Interviewer: The target is an anti-sigma factor from an Actinomycetes bacterium, and the binder is a nanobody.
Target sequence: MKTSTSASVDLALPLRKEYAQVLRLAVAGIASRLDFNWEQIEDIKLASEEAFLLVMQKKMDKNIHFNFLLRPDRIAVNVVNAHLGSFNMQSYEQKYSFFILTGLMDKVDVVPRNESYFDLKFVKKLY
Starting nanobody sequence: EVQLAESGGGLVEPGGSLRLSCAASGRNFSDLPMGWGRQAPGKQRELVATIWASGYTTYVDSVKGRFTISRDNAKNTVYLQMNSLKPEDTAVYYCNALEKTGRGEVRDSWGQGTQVTVSS
The structures and the binding outcomes discussed here are all computed, not measured, and may be mistaken. The starting design serves as the first current lead. What happens with Arg103Asn, in CDR3?

Designer: Predicted affinity falls. In the current lead, the binder's Arg103 forms a salt bridge with the target's Asp43 and lies against Glu39 and Asp43. With Asn103 the model gives no dependable placement, so the new contacts can't be read. A likely reason is charge: arginine is positive and suits this acidic pair, while asparagine is neutral and shorter. Arg103 stays.

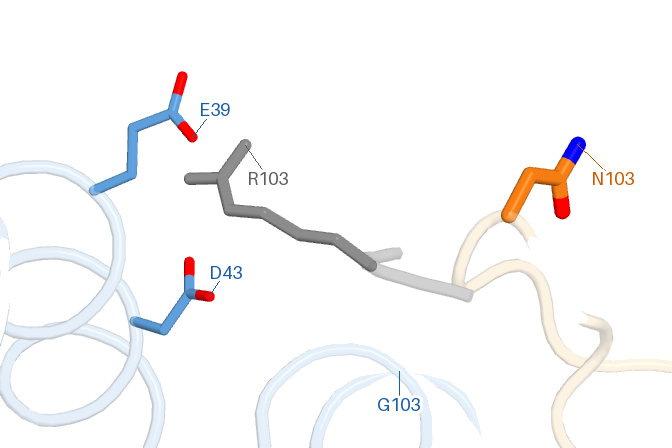
Arg103Asn laid onto the earlier design's pose, with the old side chain in gray, the new one in orange and the target's Glu39, Asp43 and Gly103 in blue. Only one of the repeated predictions is pictured each time, with dashes for its possible hydrogen bonds; the text goes by what most predictions agree on, which may be fewer bonds.

Interviewer: Asp108Asn is also in CDR3. How does that substitution fare?

Designer: It is predicted to be neutral, so the lead keeps Asp108. That aspartate has a salt bridge with the target's Lys95 and rests against Phe99; Asn108 loses the salt bridge and only grazes Phe99. Elsewhere, the binder's Leu32 gains contact with Thr102, while Asp31 loses its salt bridge with Lys107 and Lys100 its contact with Thr102. Asparagine is nearly the same size as aspartate, which may be why the change is tolerated. The prediction seems to put little weight on the lost charge pairing.

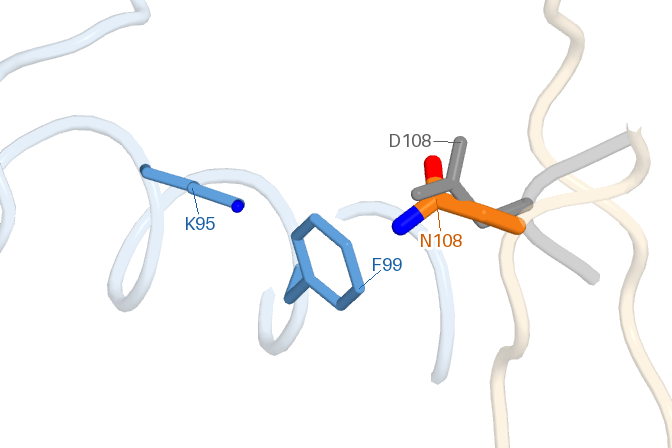
Asp108Asn beside the target's Lys95 and Phe99.

Interviewer: Moving to CDR2, what does Ala53Lys do?

Designer: This variant is predicted to be deleterious, and Ala53 is kept. The alanine makes only slight contact with the target's Asp109. Its replacement, Lys53, sits near the target's Lys107, so two positive charges face each other. The binder's Asp31 also loses both its packing and its salt bridge with that same Lys107. Repulsion between the lysines is the probable cause.

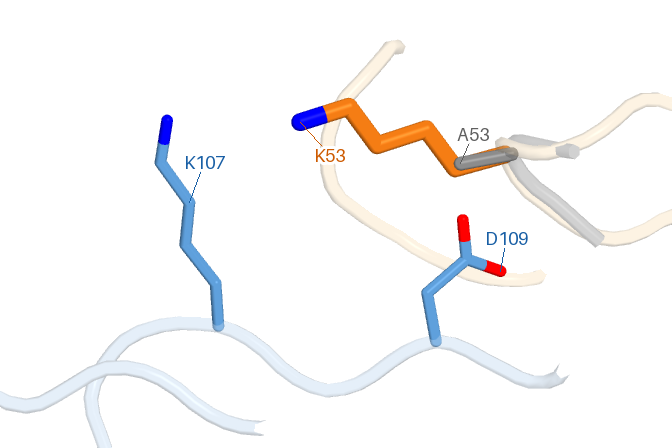
Ala53Lys near the target's Lys107 and Asp109.

Interviewer: And Lys100Arg, back in CDR3?

Designer: Little changes: the substitution is predicted to be neutral, and Lys100 remains in the current lead. Lys100 forms a salt bridge with the target's Asp106, hydrogen-bonds to the backbone of Met105 and touches Thr102, despite having the positive Lys124 close by. Arg100 keeps the Asp106 salt bridge, but its hydrogen bond and packing move to Gly103. The binder's Asp31 swaps Lys107 for Lys125 as its salt-bridge partner, and Trp52 gains contact with Val108. Both side chains are long and positive, which plausibly explains the even result.

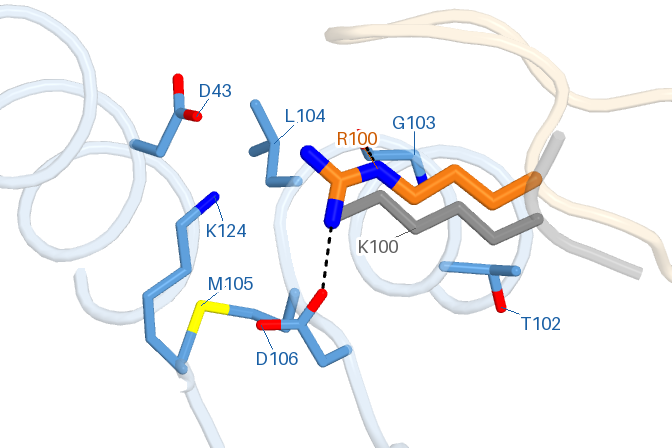
Lys100Arg among the target's Asp43, Thr102, Gly103, Leu104, Met105, Asp106 and Lys124.

Interviewer: What if position 103 has almost no side chain, as in Arg103Gly?

Designer: Predicted affinity falls, and the arginine stays. Gly103 has no lasting contact with the target, so the salt bridge with Asp43 and the packing on Glu39 and Asp43 both disappear. Nearby, the binder's Gly104 loses its backbone hydrogen bond with the target's Gly103, and Lys100 no longer touches Thr102. Val106 does gain contact with Gly103, and Asp31 pairs with Lys125 instead of Lys107. As with asparagine, the simplest inference is that this acidic spot misses a positive partner.

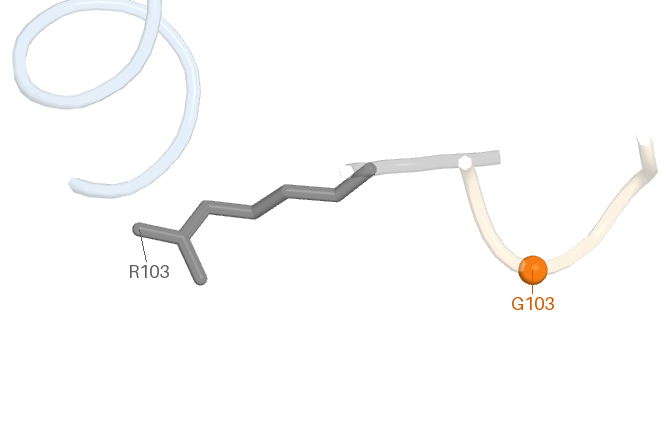
Arg103Gly, with the old binder laid onto the new pose and no target residue close enough to be drawn.

Interviewer: Position 108 again, this time Asp108Trp?

Designer: Predicted affinity falls sharply, so Asp108 remains. The salt bridge with the target's Lys95 and the contact with Phe99 are replaced by a tryptophan that the model cannot place with confidence. Since Asn108 comes out neutral without the charge, size is the likelier problem: tryptophan is far bulkier than either aspartate or asparagine.

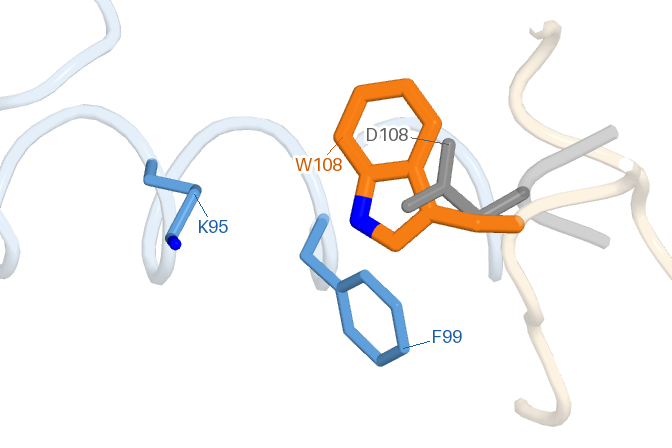
Asp108Trp beside the target's Lys95 and Phe99.

Interviewer: How about Gly102Gln, in the same loop?

Designer: It is predicted to be deleterious, and the glycine is retained. Gly102 has only a faint contact with the target's Gly103, so there is little direct contact to lose. Gln102 has no reliable modelled position. Perhaps the loop has no room for a longer side chain here, though the contacts themselves don't show it.

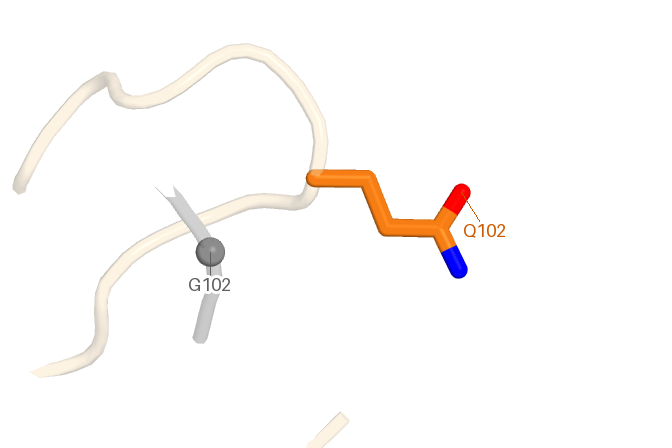
Gly102Gln, with no target residue close enough to be drawn.

Interviewer: In CDR2, what follows from Tyr56Thr?

Designer: The variant loses predicted affinity, and Tyr56 is kept. The tyrosine lies against the target's Phe87, Pro112 and Phe118, a greasy surface. No trustworthy pose emerges for Thr56. Threonine is smaller and offers much less hydrophobic surface, so it probably covers this patch poorly.

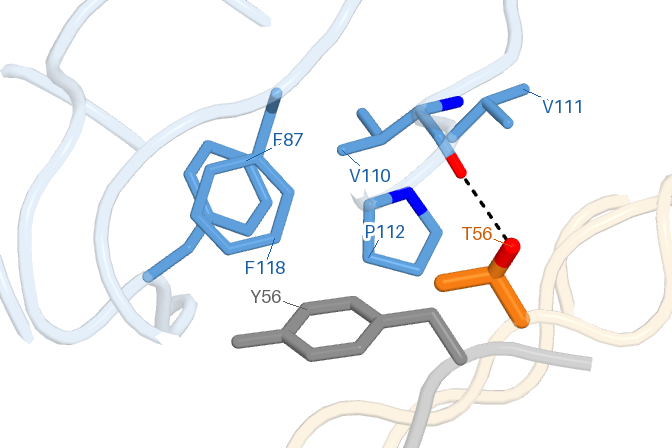
Tyr56Thr facing the target's Phe87, Val110, Val111, Pro112 and Phe118.

Interviewer: Gly102Pro is another substitution at that glycine. What is its outcome?

Designer: Predicted affinity falls here too, leaving Gly102 in the lead. Pro102 makes no steady contact with the target, and other binder residues lose some of theirs: Asp31 its salt bridge with Lys107, Lys100 its packing on Thr102, and Arg103 its packing on Glu39. Proline is rigid where glycine is flexible, so the loop may no longer settle as well. Along with the glutamine result, this suggests that glycine matters here for the loop more than for its own contacts.

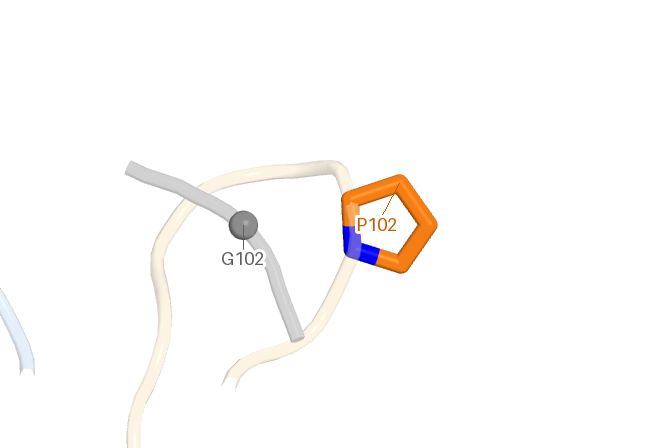
Gly102Pro, with no target residue close enough to be drawn.

Interviewer: Now Lys100Leu. What does the prediction say?

Designer: It is strongly deleterious by prediction, and Lys100 stays. Leucine cannot form the salt bridge with the target's Asp106 or the hydrogen bond to the backbone of Met105, and the model finds no confident placement for it. Arginine, which keeps the positive charge, is neutral at this position, so the lost charge is the likely reason.

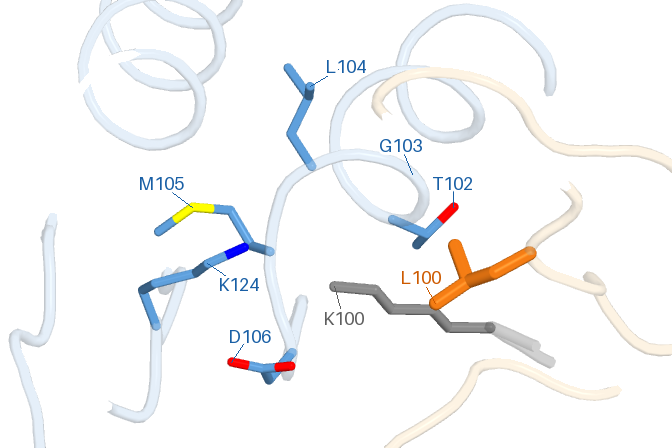
Lys100Leu near the target's Thr102, Gly103, Leu104, Met105, Asp106 and Lys124.

Interviewer: What about Trp52Phe, in CDR2?

Designer: Predicted affinity rises, and Phe52 is carried forward into a new current lead. Trp52 lies against the target's Met89, Phe98, Asp109 and Val110. Phe52 keeps Met89, Phe98 and Val110, adds Phe87 and gives up Asp109. The binder's Tyr56 gains a hydrogen bond to the backbone of Phe87 and Thr58 reaches Asn88, while Asp108 loses its contact with Phe99. Phenylalanine is still aromatic but smaller, and may fit this greasy patch more comfortably.

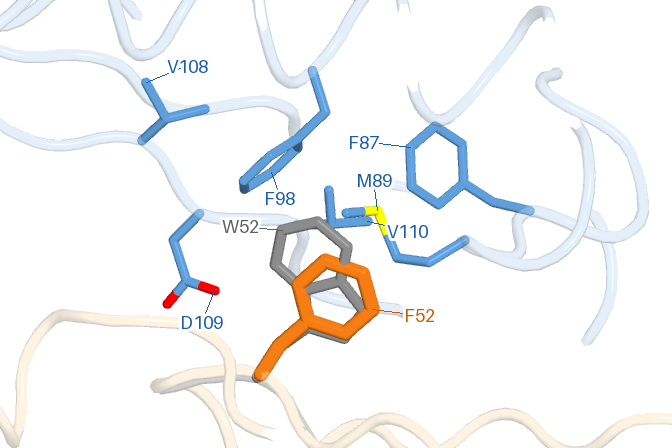
Trp52Phe against the target's Phe87, Met89, Phe98, Val108, Asp109 and Val110.

Interviewer: With Phe52 in place, what does Pro33Ile in CDR1 do?

Designer: This substitution is predicted to be beneficial, so Ile33 joins Phe52 in the current lead. Its own contacts don't clearly explain why: Pro33 rests on the target's Phe98, whereas Ile33 only lightly touches Met89, Phe98, Thr102 and Val108. Around it, the binder's Phe52 gains Asp109, Ala53 gains a backbone hydrogen bond to Asp109, and Thr58 gains Phe87. On the other side, Tyr56 loses its hydrogen bond to Phe87, and Leu98 its contact with Phe98. The gain may come through these neighbours, but that is uncertain.

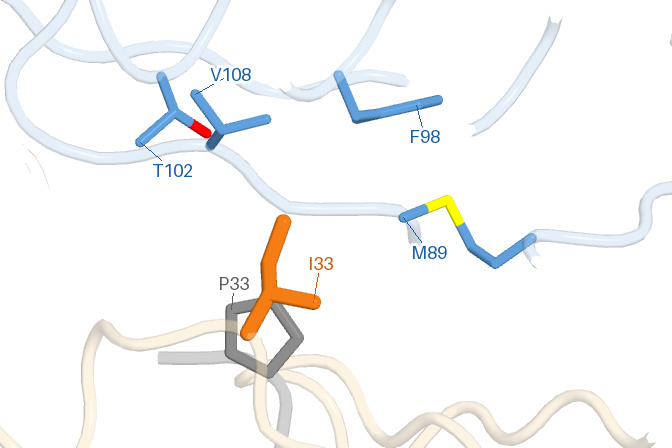
Pro33Ile near the target's Met89, Phe98, Thr102 and Val108.

Interviewer: Thr58Leu makes another CDR2 position greasier. How does it come out?

Designer: Predicted affinity drops by a large margin, and Thr58 is retained. The threonine touches the target's Phe87 and Asn88, and its side chain hydrogen-bonds to Gln90 and to the backbone of Met89. Leu58 packs on Phe87 and Met89 but loses both hydrogen bonds. The binder's Arg103 also loses a salt bridge with Glu39. Leucine's side chain cannot hydrogen-bond, which is probably costly beside these polar groups.

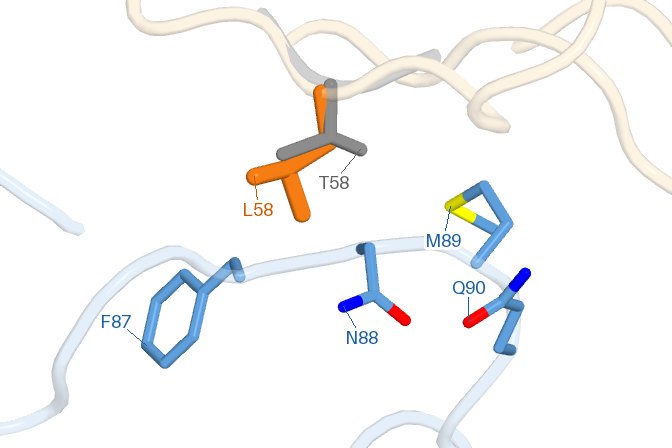
Thr58Leu beside the target's Phe87, Asn88, Met89 and Gln90.

Interviewer: And Tyr56Leu?

Designer: It is predicted to be beneficial. Leu56 enters the current lead alongside Phe52 and Ile33. Tyrosine and leucine contact the same target residues, Phe87, Val110, Pro112 and Phe118, so the contact list alone doesn't account for the gain. The binder's Arg103 even loses its salt bridge with Glu39. One possibility is that a fully nonpolar side chain suits this greasy surface better than one carrying a hydroxyl.

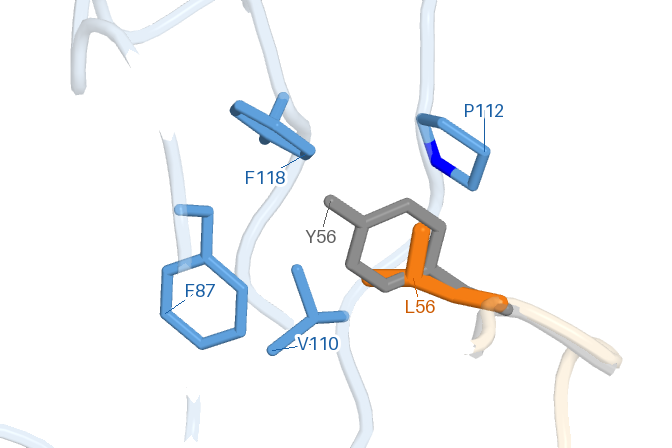
Tyr56Leu against the target's Phe87, Val110, Pro112 and Phe118.

Interviewer: Leu56Ile keeps the same atoms in a different arrangement. Does that matter?

Designer: Very much, by this prediction: affinity falls steeply, and Leu56 stays. Ile56 still meets the target's Val110, Pro112 and Phe118 but loses Phe87. Two neighbouring hydrogen bonds go as well, from the binder's Thr58 to the backbone of Met89 and from the backbone of Tyr59 to Gln90. Because the two side chains are equally greasy, shape is the likelier culprit.

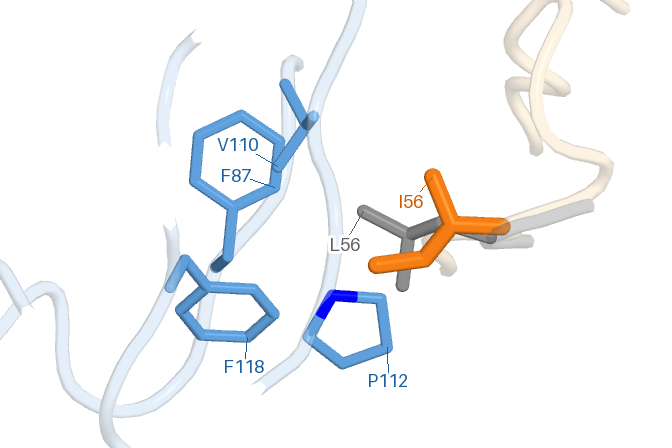
Leu56Ile against the target's Phe87, Val110, Pro112 and Phe118.

Interviewer: What does Thr50Arg do, also in CDR2?

Designer: It is predicted to be highly deleterious, so the current lead is unchanged. Thr50 rests on the target's Met89, and its side chain hydrogen-bonds to Gln90. The model can't position Arg50 dependably. Arginine is much larger and charged, so it probably doesn't fit where a small threonine does.

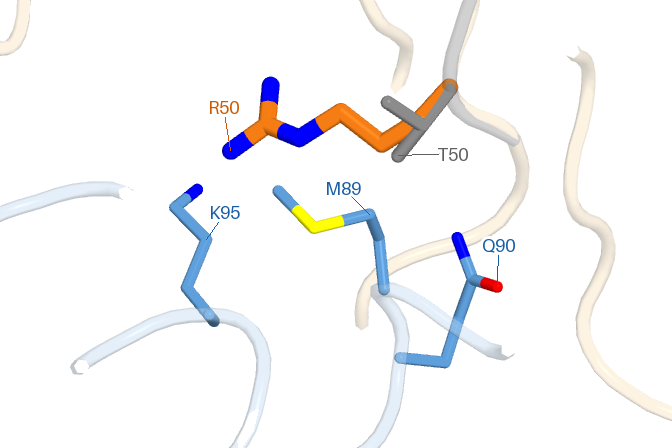
Thr50Arg laid onto the earlier design's pose, near the target's Met89, Gln90 and Lys95.

Interviewer: Which design is the overall best, and how does it compare with the start?

Designer: It is the current lead carrying Trp52Phe, Pro33Ile and Tyr56Leu, and its predicted affinity is far higher than the starting design's.
Final nanobody sequence: EVQLAESGGGLVEPGGSLRLSCAASGRNFSDLIMGWGRQAPGKQRELVATIFASGLTTYVDSVKGRFTISRDNAKNTVYLQMNSLKPEDTAVYYCNALEKTGRGEVRDSWGQGTQVTVSS

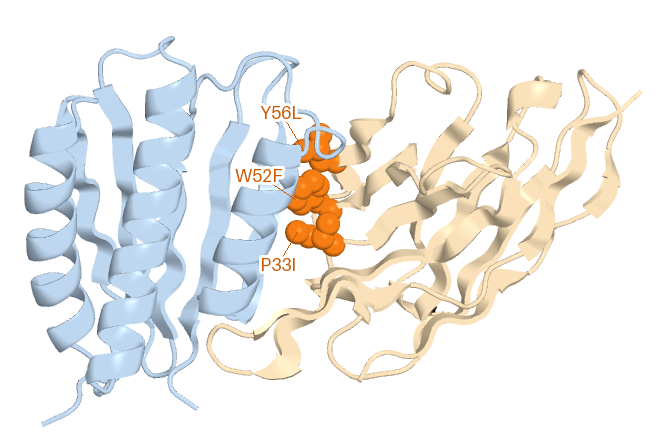
The whole final complex, with the target in pale blue, the binder in pale orange and the side chains that differ from the start as orange spheres.

Interviewer: So what does this target want from a binder?

Designer: The predictions favor a greasy centre with charged and polar contacts around it. At the centre, binder position 52 does better with phenylalanine than tryptophan against the target's Met89, Phe98 and Val110. Position 56 favors leucine against Phe87, Val110, Pro112 and Phe118; tyrosine is weaker, and threonine and isoleucine each lose to the lead they are tested in. Isoleucine improves on proline at position 33, for reasons that remain unclear.

Beside that centre, positions 50 and 58 favor threonine, which is small and can hydrogen-bond near Met89 and Gln90. Avoid a large charged side chain at 50 and a purely greasy one at 58.

In CDR3, position 100 needs a positive charge near the target's Asp106, and either lysine or arginine serves. Arginine at 103 suits Glu39 and Asp43, and neither asparagine nor glycine replaces it. Position 108 tolerates aspartate or asparagine but not bulky tryptophan, and position 102 is best left as glycine.

Finally, avoid adding a positive charge at position 53, close to the target's Lys107. The binder's Asp31 can pair with that lysine, but position 31 is never varied, and its salt bridge is also lost in variants predicted to be neutral, so its importance remains open.